Engineer: The target is pyridoxamine 5'-phosphate oxidase from Actinomycetes.

Target sequence: MDTQQEGMQELRKILDKADIAILTTTNAQGQLVSRPLAVHGKDFDGDLWFFTEDPSPKADEIRANPQVNVSISTGKGYLSIAGTASLTRDQAKIDELWGPTVSAWFENGRDDPAVALIKVDADTAEYWSMDAPRVVSAIKMVKGLVTGSKPDSGKNEVIDL

Starting binder: MIERLLDRYYPDFSERERRVFRAMMLEADERGEIDPRDDPEGAERFAREKGPFVPYLFFGDRR

Predicted structure:
Amino acid sequence: MDTQQEGMQELRKILDKADIAILTTTNAQGQLVSRPLAVHGKDFDGDLWFFTEDPSPKADEIRANPQVNVSISTGKGYLSIAGTASLTRDQAKIDELWGPTVSAWFENGRDDPAVALIKVDADTAEYWSMDAPRVVSAIKMVKGLVTGSKPDSGKNEVIDL
Amino acid sequence: MIERLLDRYYPDFSERERRVFRAMMLEADERGEIDPRDDPEGAERFAREKGPFVPYLFFGDRR
């Protein structure tokens, strides 16, 4: 298994356990602003998904500046994903991701015109994994290239998706 | 048990937030992440760790 395949497997392990991510966007004043959101990243294929209401002030900020960061902290490690965000109402994807918790938020159901998805097309990912005894390994993904080092307590590789 | 946790820790949740919290707890139980019957302390810990984020899960901090 090559290093890029190993990095993708580790990234998926972190994403499979993640339920809340910090999404960072740029506001109209040029400031980086972060908030927690429920993240959908199971079976990660290069895209991350968040349910949102559209139109809304946050959707407008994303349209104005689509460069975002998704940060995740879990018991298995930390993940930072730089990517390009867009808004979509792809019904097939909404149906795929729809569940009881989302349904409780959107009382009018999945066909409510306010229901939308933020799609984050990941460009690069960096993660710092942990194991017992507390070893930190970091991997940074750069598309078609995996780079990194293995310090005594972990490693850092860049993976671009 | 869910209503007791809501009343104790999240008395200011709106009805939408209460519905989301209930759905979150039931879904976690169904997936085996908590076991309220056999591990009520673990379920309470999950509720305290995840509950504060309920208002923010699907749209961030405002409309």
């Amino acid at each position: 298994m090559d290093t890029q395949q190993e990095g993708m497997q580790e990234l998926r392990k972190i994403l499979d356990k993640a339920d809340i991510a910090i999404l960072t966007t740029t506001n109209a004043q040029g400031q980086l602003v972060s908030r927690p959101l429920a993240v959908h990243g199971k079976d990660f294929d290069g895209d991350l998904w968040f349910f949102t209401e559209d139109p809304s002030p946050k959707a407008d900020e994303i349209r104005a500046n689509p460069q975002v960061n998704v940060s995740i902290s879990t018991g298995k490690g930390y993940l930072s994903i730089a990517g390009t965000a867009s808004l979509t109402r792809d019904q097939a994807k909404i149906d795929e991701l729809w569940g009881p918790t989302v349904s409780a938020w959107f009382e009018n159901g999945r066909d409510d015109p306010a229901v939308a998805l933020i799609k984050v097309d990941a460009d690069t990912a960096e993660y710092w994994s942990m194991d017992a005894p507390r070893v930190v390994s970091a991997i940074k993904m750069v598309k078609g290239l995996v780079t990194g080092s293995k310090p005594d307590s972990g490693k850092n590789e860049v993976i671009d998706l | 048990m869910i209503e007791r946790l809501l009343d104790r820790y999240y008395p200011d949740f709106s009805e939408r937030e209460r519905r989301v919290f209930r759905a979150m707890m039931l879904e976690a139980d169904e997936r085996g992440e908590i076991d309220p019957r056999d591990d009520p302390e673990g379920a309470e810990r999950f509720a305290r760790e995840k509950g504060p984020f309920v208002p923010y899960l699907f749209f961030g901090d405002r409309r």

Analyst: All structures and effects on binding here are a prediction model's presumably reasonable guesses, not measurements.

Engineer: What does V20F do in the binder's second helix?

Analyst: Predicted binding is about the same, so the starting design remains the incumbent. Valine rests against target A104 and W105, while phenylalanine keeps W105 and trades A104 for T101. Binder E17 and L57 gain contacts, but binder E27 loses its hydrogen bond to T101, so gains and losses may cancel.

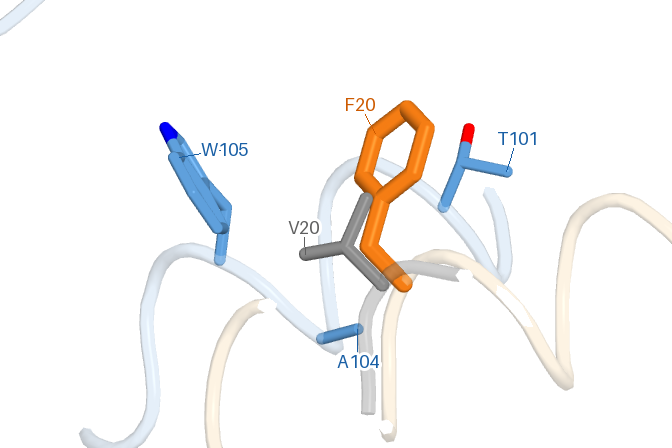
V20F is shown with the old side chain in gray, the new one in orange, and target T101, A104 and W105 in blue. In every panel, a dashed line is a polar contact in that particular model; the discussion ignores those that don't recur across predictions.

Engineer: And K50I, in the third helix?

Analyst: Predicted binding hardly changes, and lysine stays. Its salt bridge to target D19 gives way to a nonpolar contact between isoleucine and target I20. Binder R31 pairs with D19 instead, which may compensate.

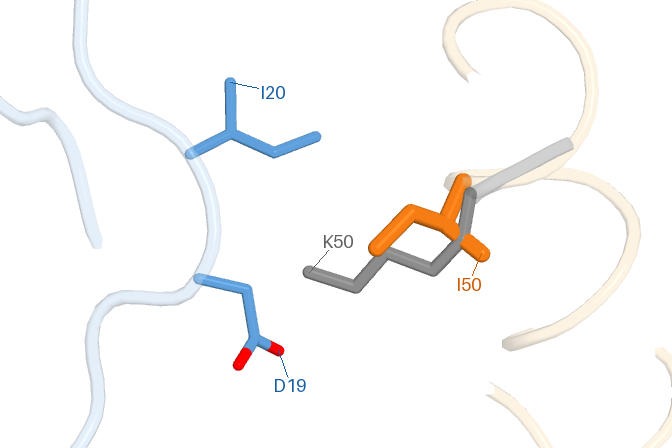
K50I is shown with target D19 and I20.

Engineer: What about F58R, in the loop after that helix?

Analyst: This mutant has weaker predicted binding. The phenylalanine nestles among target A38, F51, T101, V102 and W105, a largely hydrophobic pocket. With arginine, the binder cannot be placed reliably, so its new contacts are unknown. Burying a charge there would plausibly be costly.

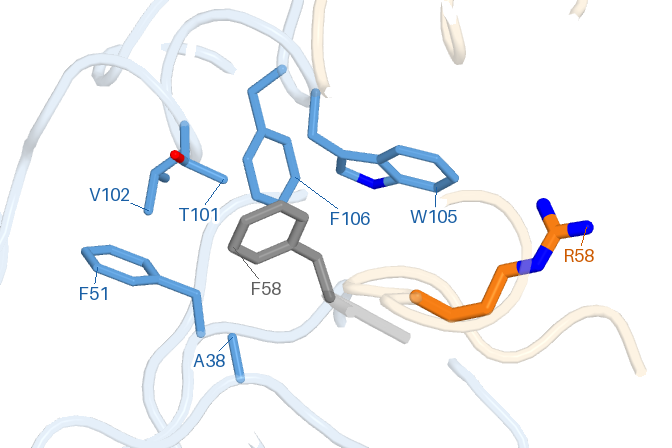
F58R appears among target A38, F51, T101, V102, W105 and F106.

Engineer: How does A23W fare in the second helix?

Analyst: Binding is predicted to weaken. The small alanine sits against target P100 and T101, while the tryptophan mutant has no dependable modelled position. A bulky indole may simply not fit where the helix approaches the target.

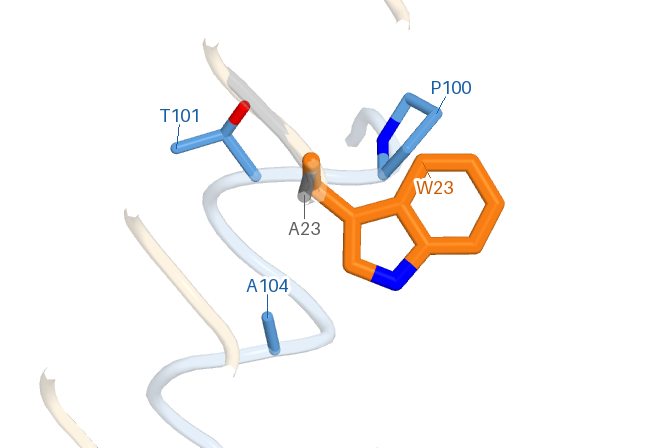
A23W is drawn beside target P100, T101 and A104.

Engineer: Suppose that helix takes R19Y and E27R together?

Analyst: The pair weakens predicted binding and is dropped. Binder R19 forms a salt bridge with target E107, and binder E27 touches target P100 and hydrogen-bonds to T101. The mutant's placement is too uncertain to describe. Removing one charge and reversing another could disrupt those polar contacts, but neither mutation can be blamed alone.

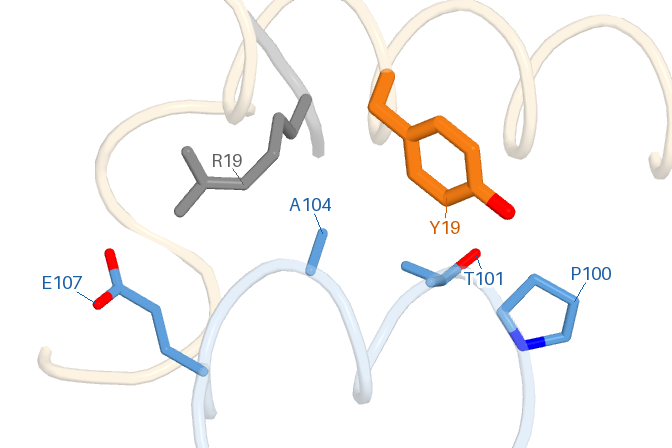
R19Y is shown with target P100, T101, A104 and E107.

Engineer: What happens with D7N, in the first helix?

Analyst: Predicted binding is stronger, making this mutant the incumbent. Neither aspartate nor its neutral counterpart asparagine keeps a steady contact with the target. Elsewhere, binder R16 gains a salt bridge to target E53, and the backbone of binder F58 gains hydrogen bonds to target T52 and E53. The effect seems indirect, and the contacts do not reveal how it arises.

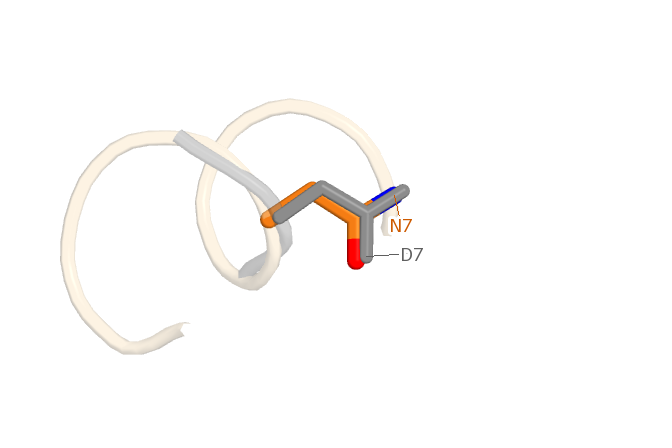
D7N is shown with no target residue near enough to draw.

Engineer: And F59S, in the binder's C-terminal loop?

Analyst: It strengthens predicted binding and is carried forward with D7N. Phenylalanine lies against target E53 and W105, with a backbone hydrogen bond to target K58. Serine keeps that bond and the W105 contact but leaves E53, and binder F58 loses its bond to target T52. These losses do not explain the gain, though a small polar residue may suit the loop better.

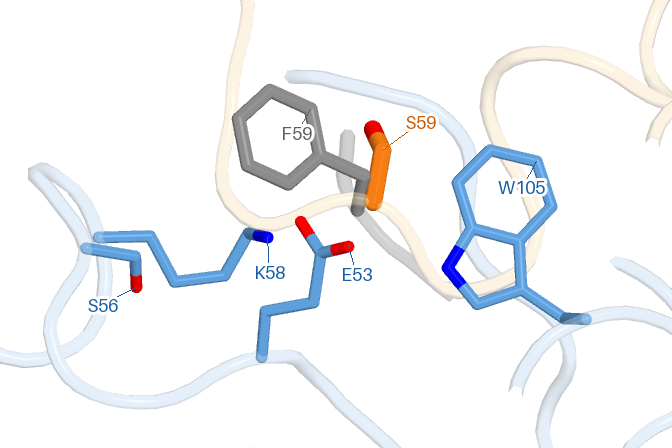
F59S appears with target E53, S56, K58 and W105.

Engineer: Back in the second helix, what does A23L give?

Analyst: Weaker predicted binding, so alanine stays. Leucine keeps target P100 but exchanges T101 for A104, while binder D61 loses its salt bridge to target R35 and its contact with target P57. As with tryptophan, the side chain may be too large, here perhaps nudging the binder enough to disturb its loop.

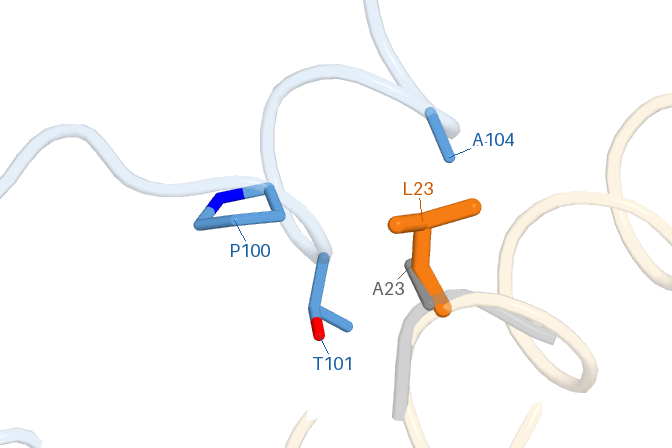
A23L is drawn with target P100, T101 and A104.

Engineer: How about P55V, in the third helix?

Analyst: Predicted binding is much weaker. Proline only grazes target W105, and valine makes no lasting contact. Binder K50 loses touch with target D19, and binder F58 loses its backbone bond to target E53. Proline restricts the backbone, so its value may lie in shaping the segment that leads into the binding loop.

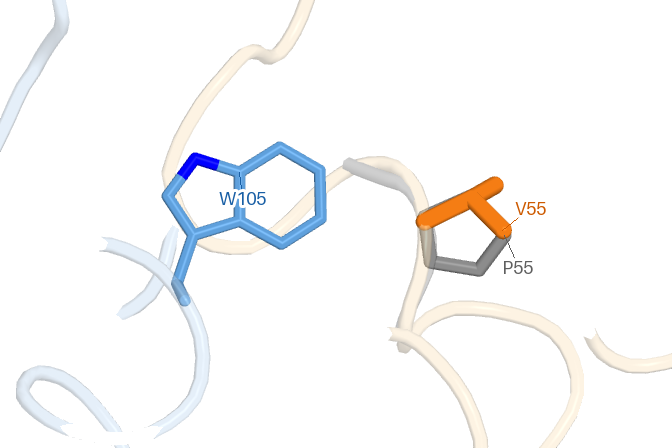
P55V is shown near target W105.

Engineer: What does E27S do in the second helix?

Analyst: It leaves predicted binding essentially level, and the incumbent stands. Glutamate touches target P100 and hydrogen-bonds to T101, including its backbone, whereas the shorter serine just brushes both residues. Those bonds may bring little net benefit, perhaps because water competes for them.

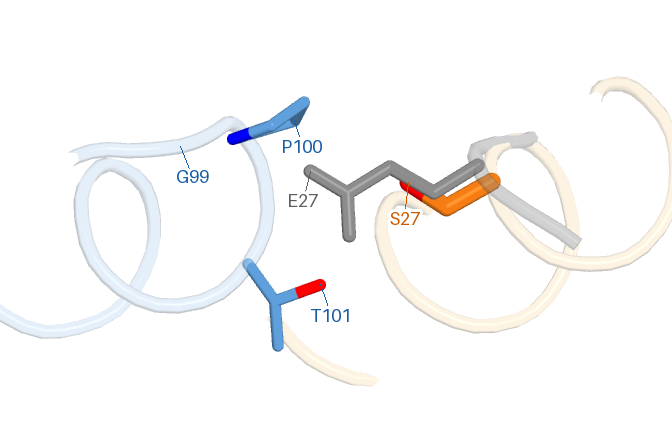
E27S appears beside target G99, P100 and T101.

Engineer: And V20S, on the same helix?

Analyst: The mutant is predicted to bind far more weakly. Valine's nonpolar contacts with target A104 and W105 are replaced by a hydrogen bond to the W105 backbone. Binder E17 and F58 gain contacts, while binder D61 loses target P57. Since phenylalanine is tolerated here, hydrophobic coverage seems to matter more than exact shape or an added hydrogen bond.

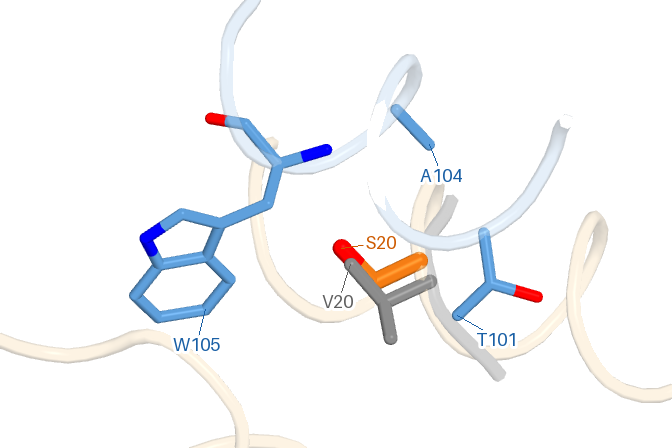
V20S is drawn with target T101, A104 and W105.

Engineer: What comes of L57Y, in the third helix?

Analyst: Predicted binding weakens. Leucine lies against target I20 and A38, and its backbone hydrogen-bonds to that of A38. Tyrosine preserves all this and also reaches target T101, though binder K50 loses contact with target D19. The contacts offer no clear explanation, but the larger ring may fit less comfortably.

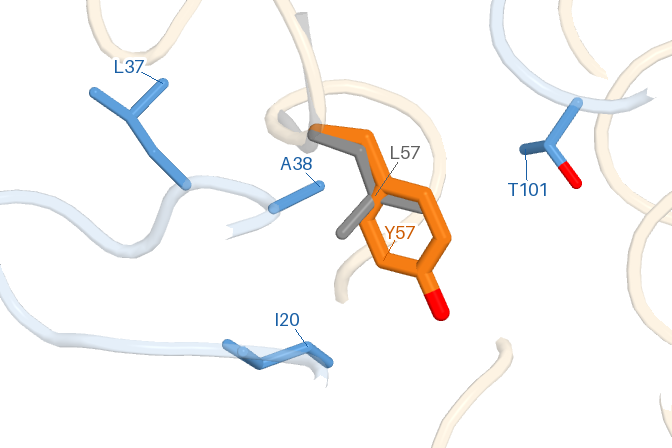
L57Y is shown with target I20, L37, A38 and T101.

Engineer: What about L57E?

Analyst: That makes predicted binding much weaker. Glutamate retains the contacts with target I20 and A38 and the backbone bond, but binder E27 loses a hydrogen bond to target T101, and binder K50 parts from target D19. The likely cost is stripping water from a carboxylate to set it against nonpolar side chains.

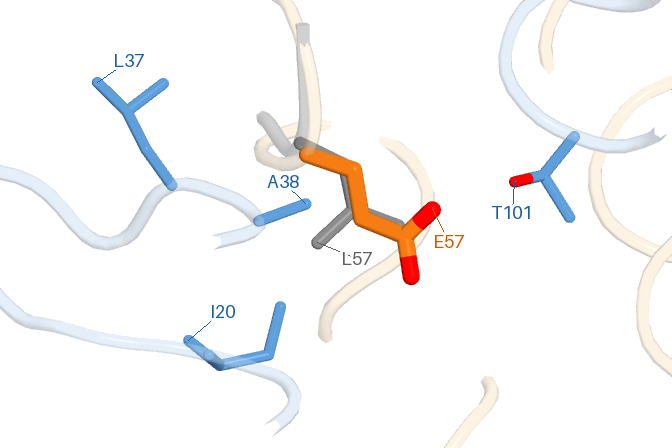
L57E appears among target I20, L37, A38 and T101.

Engineer: And L57Q?

Analyst: Weaker predicted binding again, so leucine stays. Glutamine keeps target I20 and the backbone bond but no longer packs against target A38. Binder F53 also loses target I20, and binder F58 loses A38. Neutral glutamine costs less than glutamate, and together these mutants suggest a preference for a medium-sized nonpolar side chain, even when the backbone bond survives.

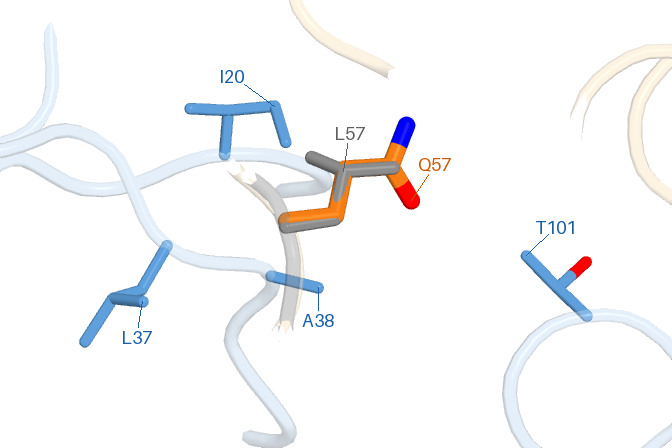
L57Q is drawn beside target I20, L37, A38 and T101.

Engineer: How does D61F fare in the C-terminal loop?

Analyst: Predicted binding is much stronger, and the mutation joins D7N and F59S in the incumbent. Aspartate forms a salt bridge with target R35 and touches target P57 and K58, but sits near the like charge of target E61. Phenylalanine instead lies against target E53, S56 and P57. Backbone hydrogen bonds rearrange too: binder G60 gains target T52 and S56, and binder F58 swaps target E53 for T52. Relief of repulsion, ring packing and a better seated loop may together outweigh the lost salt bridge.

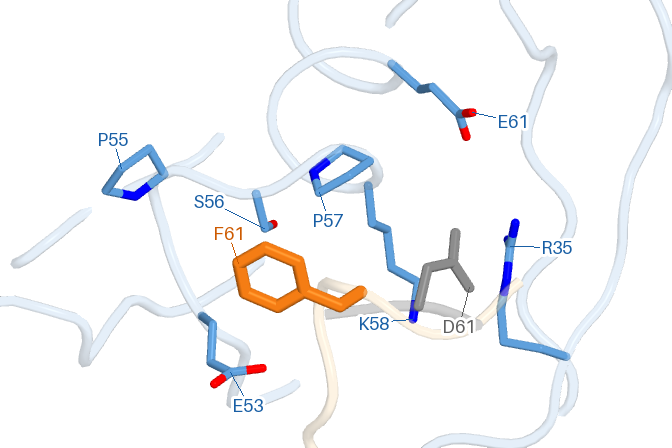
D61F is shown with target R35, E53, P55, S56, P57, K58 and E61.

Engineer: What does E17V do in the second helix?

Analyst: Binding is expected to be weaker, so glutamate stays. Either side chain only skims target W105, which explains little. Elsewhere, binder R19 loses its hydrogen bond to the backbone of target A104, and binder F58 and G60 lose theirs to target T52, suggesting an indirect effect.

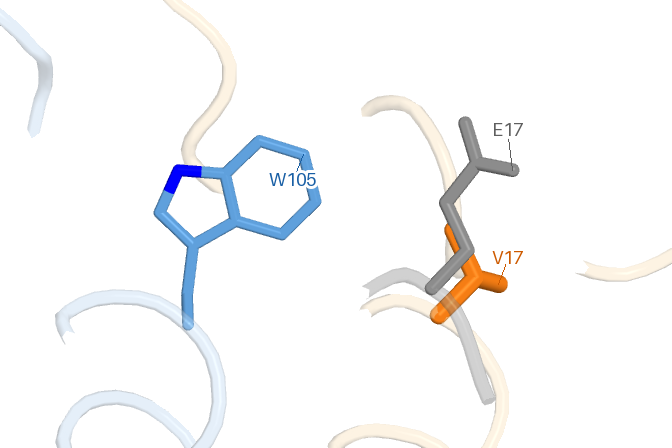
E17V appears near target W105.

Engineer: And its neighbor, R16W?

Analyst: Predicted binding becomes far weaker. Arginine forms a salt bridge with target E53, rests on target W105 and hydrogen-bonds to its backbone. Tryptophan touches target A104 and W105 but makes neither polar interaction. The binder shifts, and its V20 loses both A104 and W105. Arginine's combination of reach, charge and hydrogen bonding probably holds this helix in register.

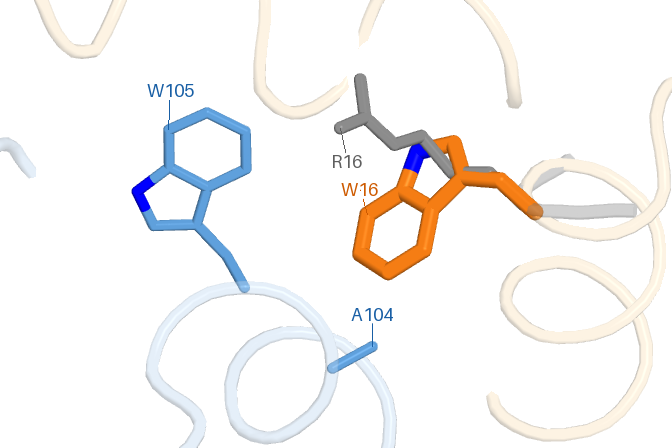
R16W is shown with target A104 and W105, with the old binder laid onto the new pose.

Engineer: What about A23V in the second helix together with F53A in the third?

Analyst: Predicted binding is stronger, and both are kept. Valine retains alanine's contacts with target P100 and T101, while the new binder A53 keeps target P36 but gives up I20. Binder R19 and Y56 gain contacts with target A104 and R35 respectively, and binder R31 pairs with target D19, although the loop's backbone bonds to target T52 disappear. Valine may fit where leucine and tryptophan are too large, but neither mutation can take the credit alone.

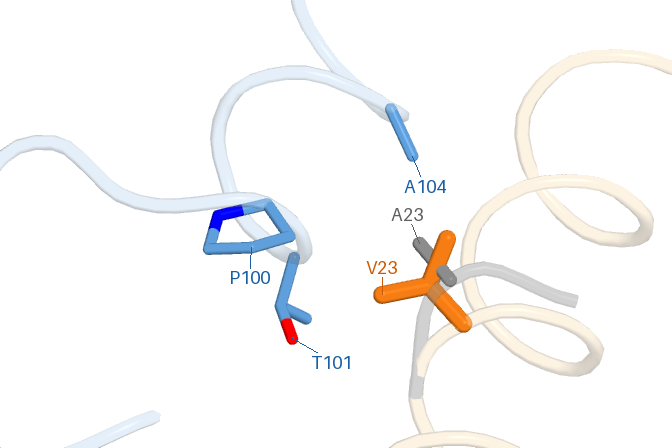
A23V is drawn with target P100, T101 and A104.

Engineer: Which design is best overall?

Analyst: The one carrying D7N, A23V, F53A, F59S and D61F. Its predicted binding is much stronger than the starting binder's, and its interface is modelled with confidence.

Final binder: MIERLLNRYYPDFSERERRVFRVMMLEADERGEIDPRDDPEGAERFAREKGPAVPYLFSGFRR

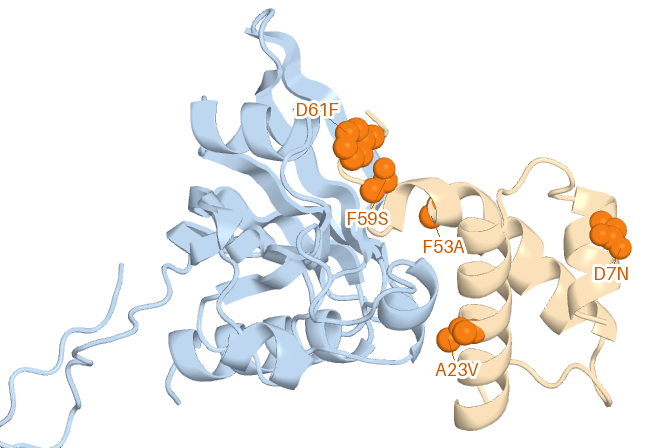
The whole final complex shows the target in pale blue and the binder in pale orange, with side chains that differ from the start as orange spheres.

Engineer: What does this target want from a binder?

Analyst: The predictions favor a hydrophobic center: binder F58 in the pocket formed by target A38, F51, T101, V102 and W105, binder L57 against target I20 and A38, and a nonpolar residue at binder position 20 covering target W105. At binder position 23, they favor a compact alanine or valine against target P100 and T101.

Around that center, they favor binder R16 linking target E53 and W105, and a loop with a small serine at 59 and an aromatic ring at 61, lying on target S56 and P57. Binder R19 pairs with target E107, though its contribution is not isolated. Binder N7, E17 and P55 are preferred over the alternatives seen despite little or no direct contact, while positions 27 and 50 appear more forgiving.

The predictions argue against charge at binder positions 57 and 58, polar replacements at 20 and 57, large side chains at 23, and trading the arginine at 16 for aromatic bulk.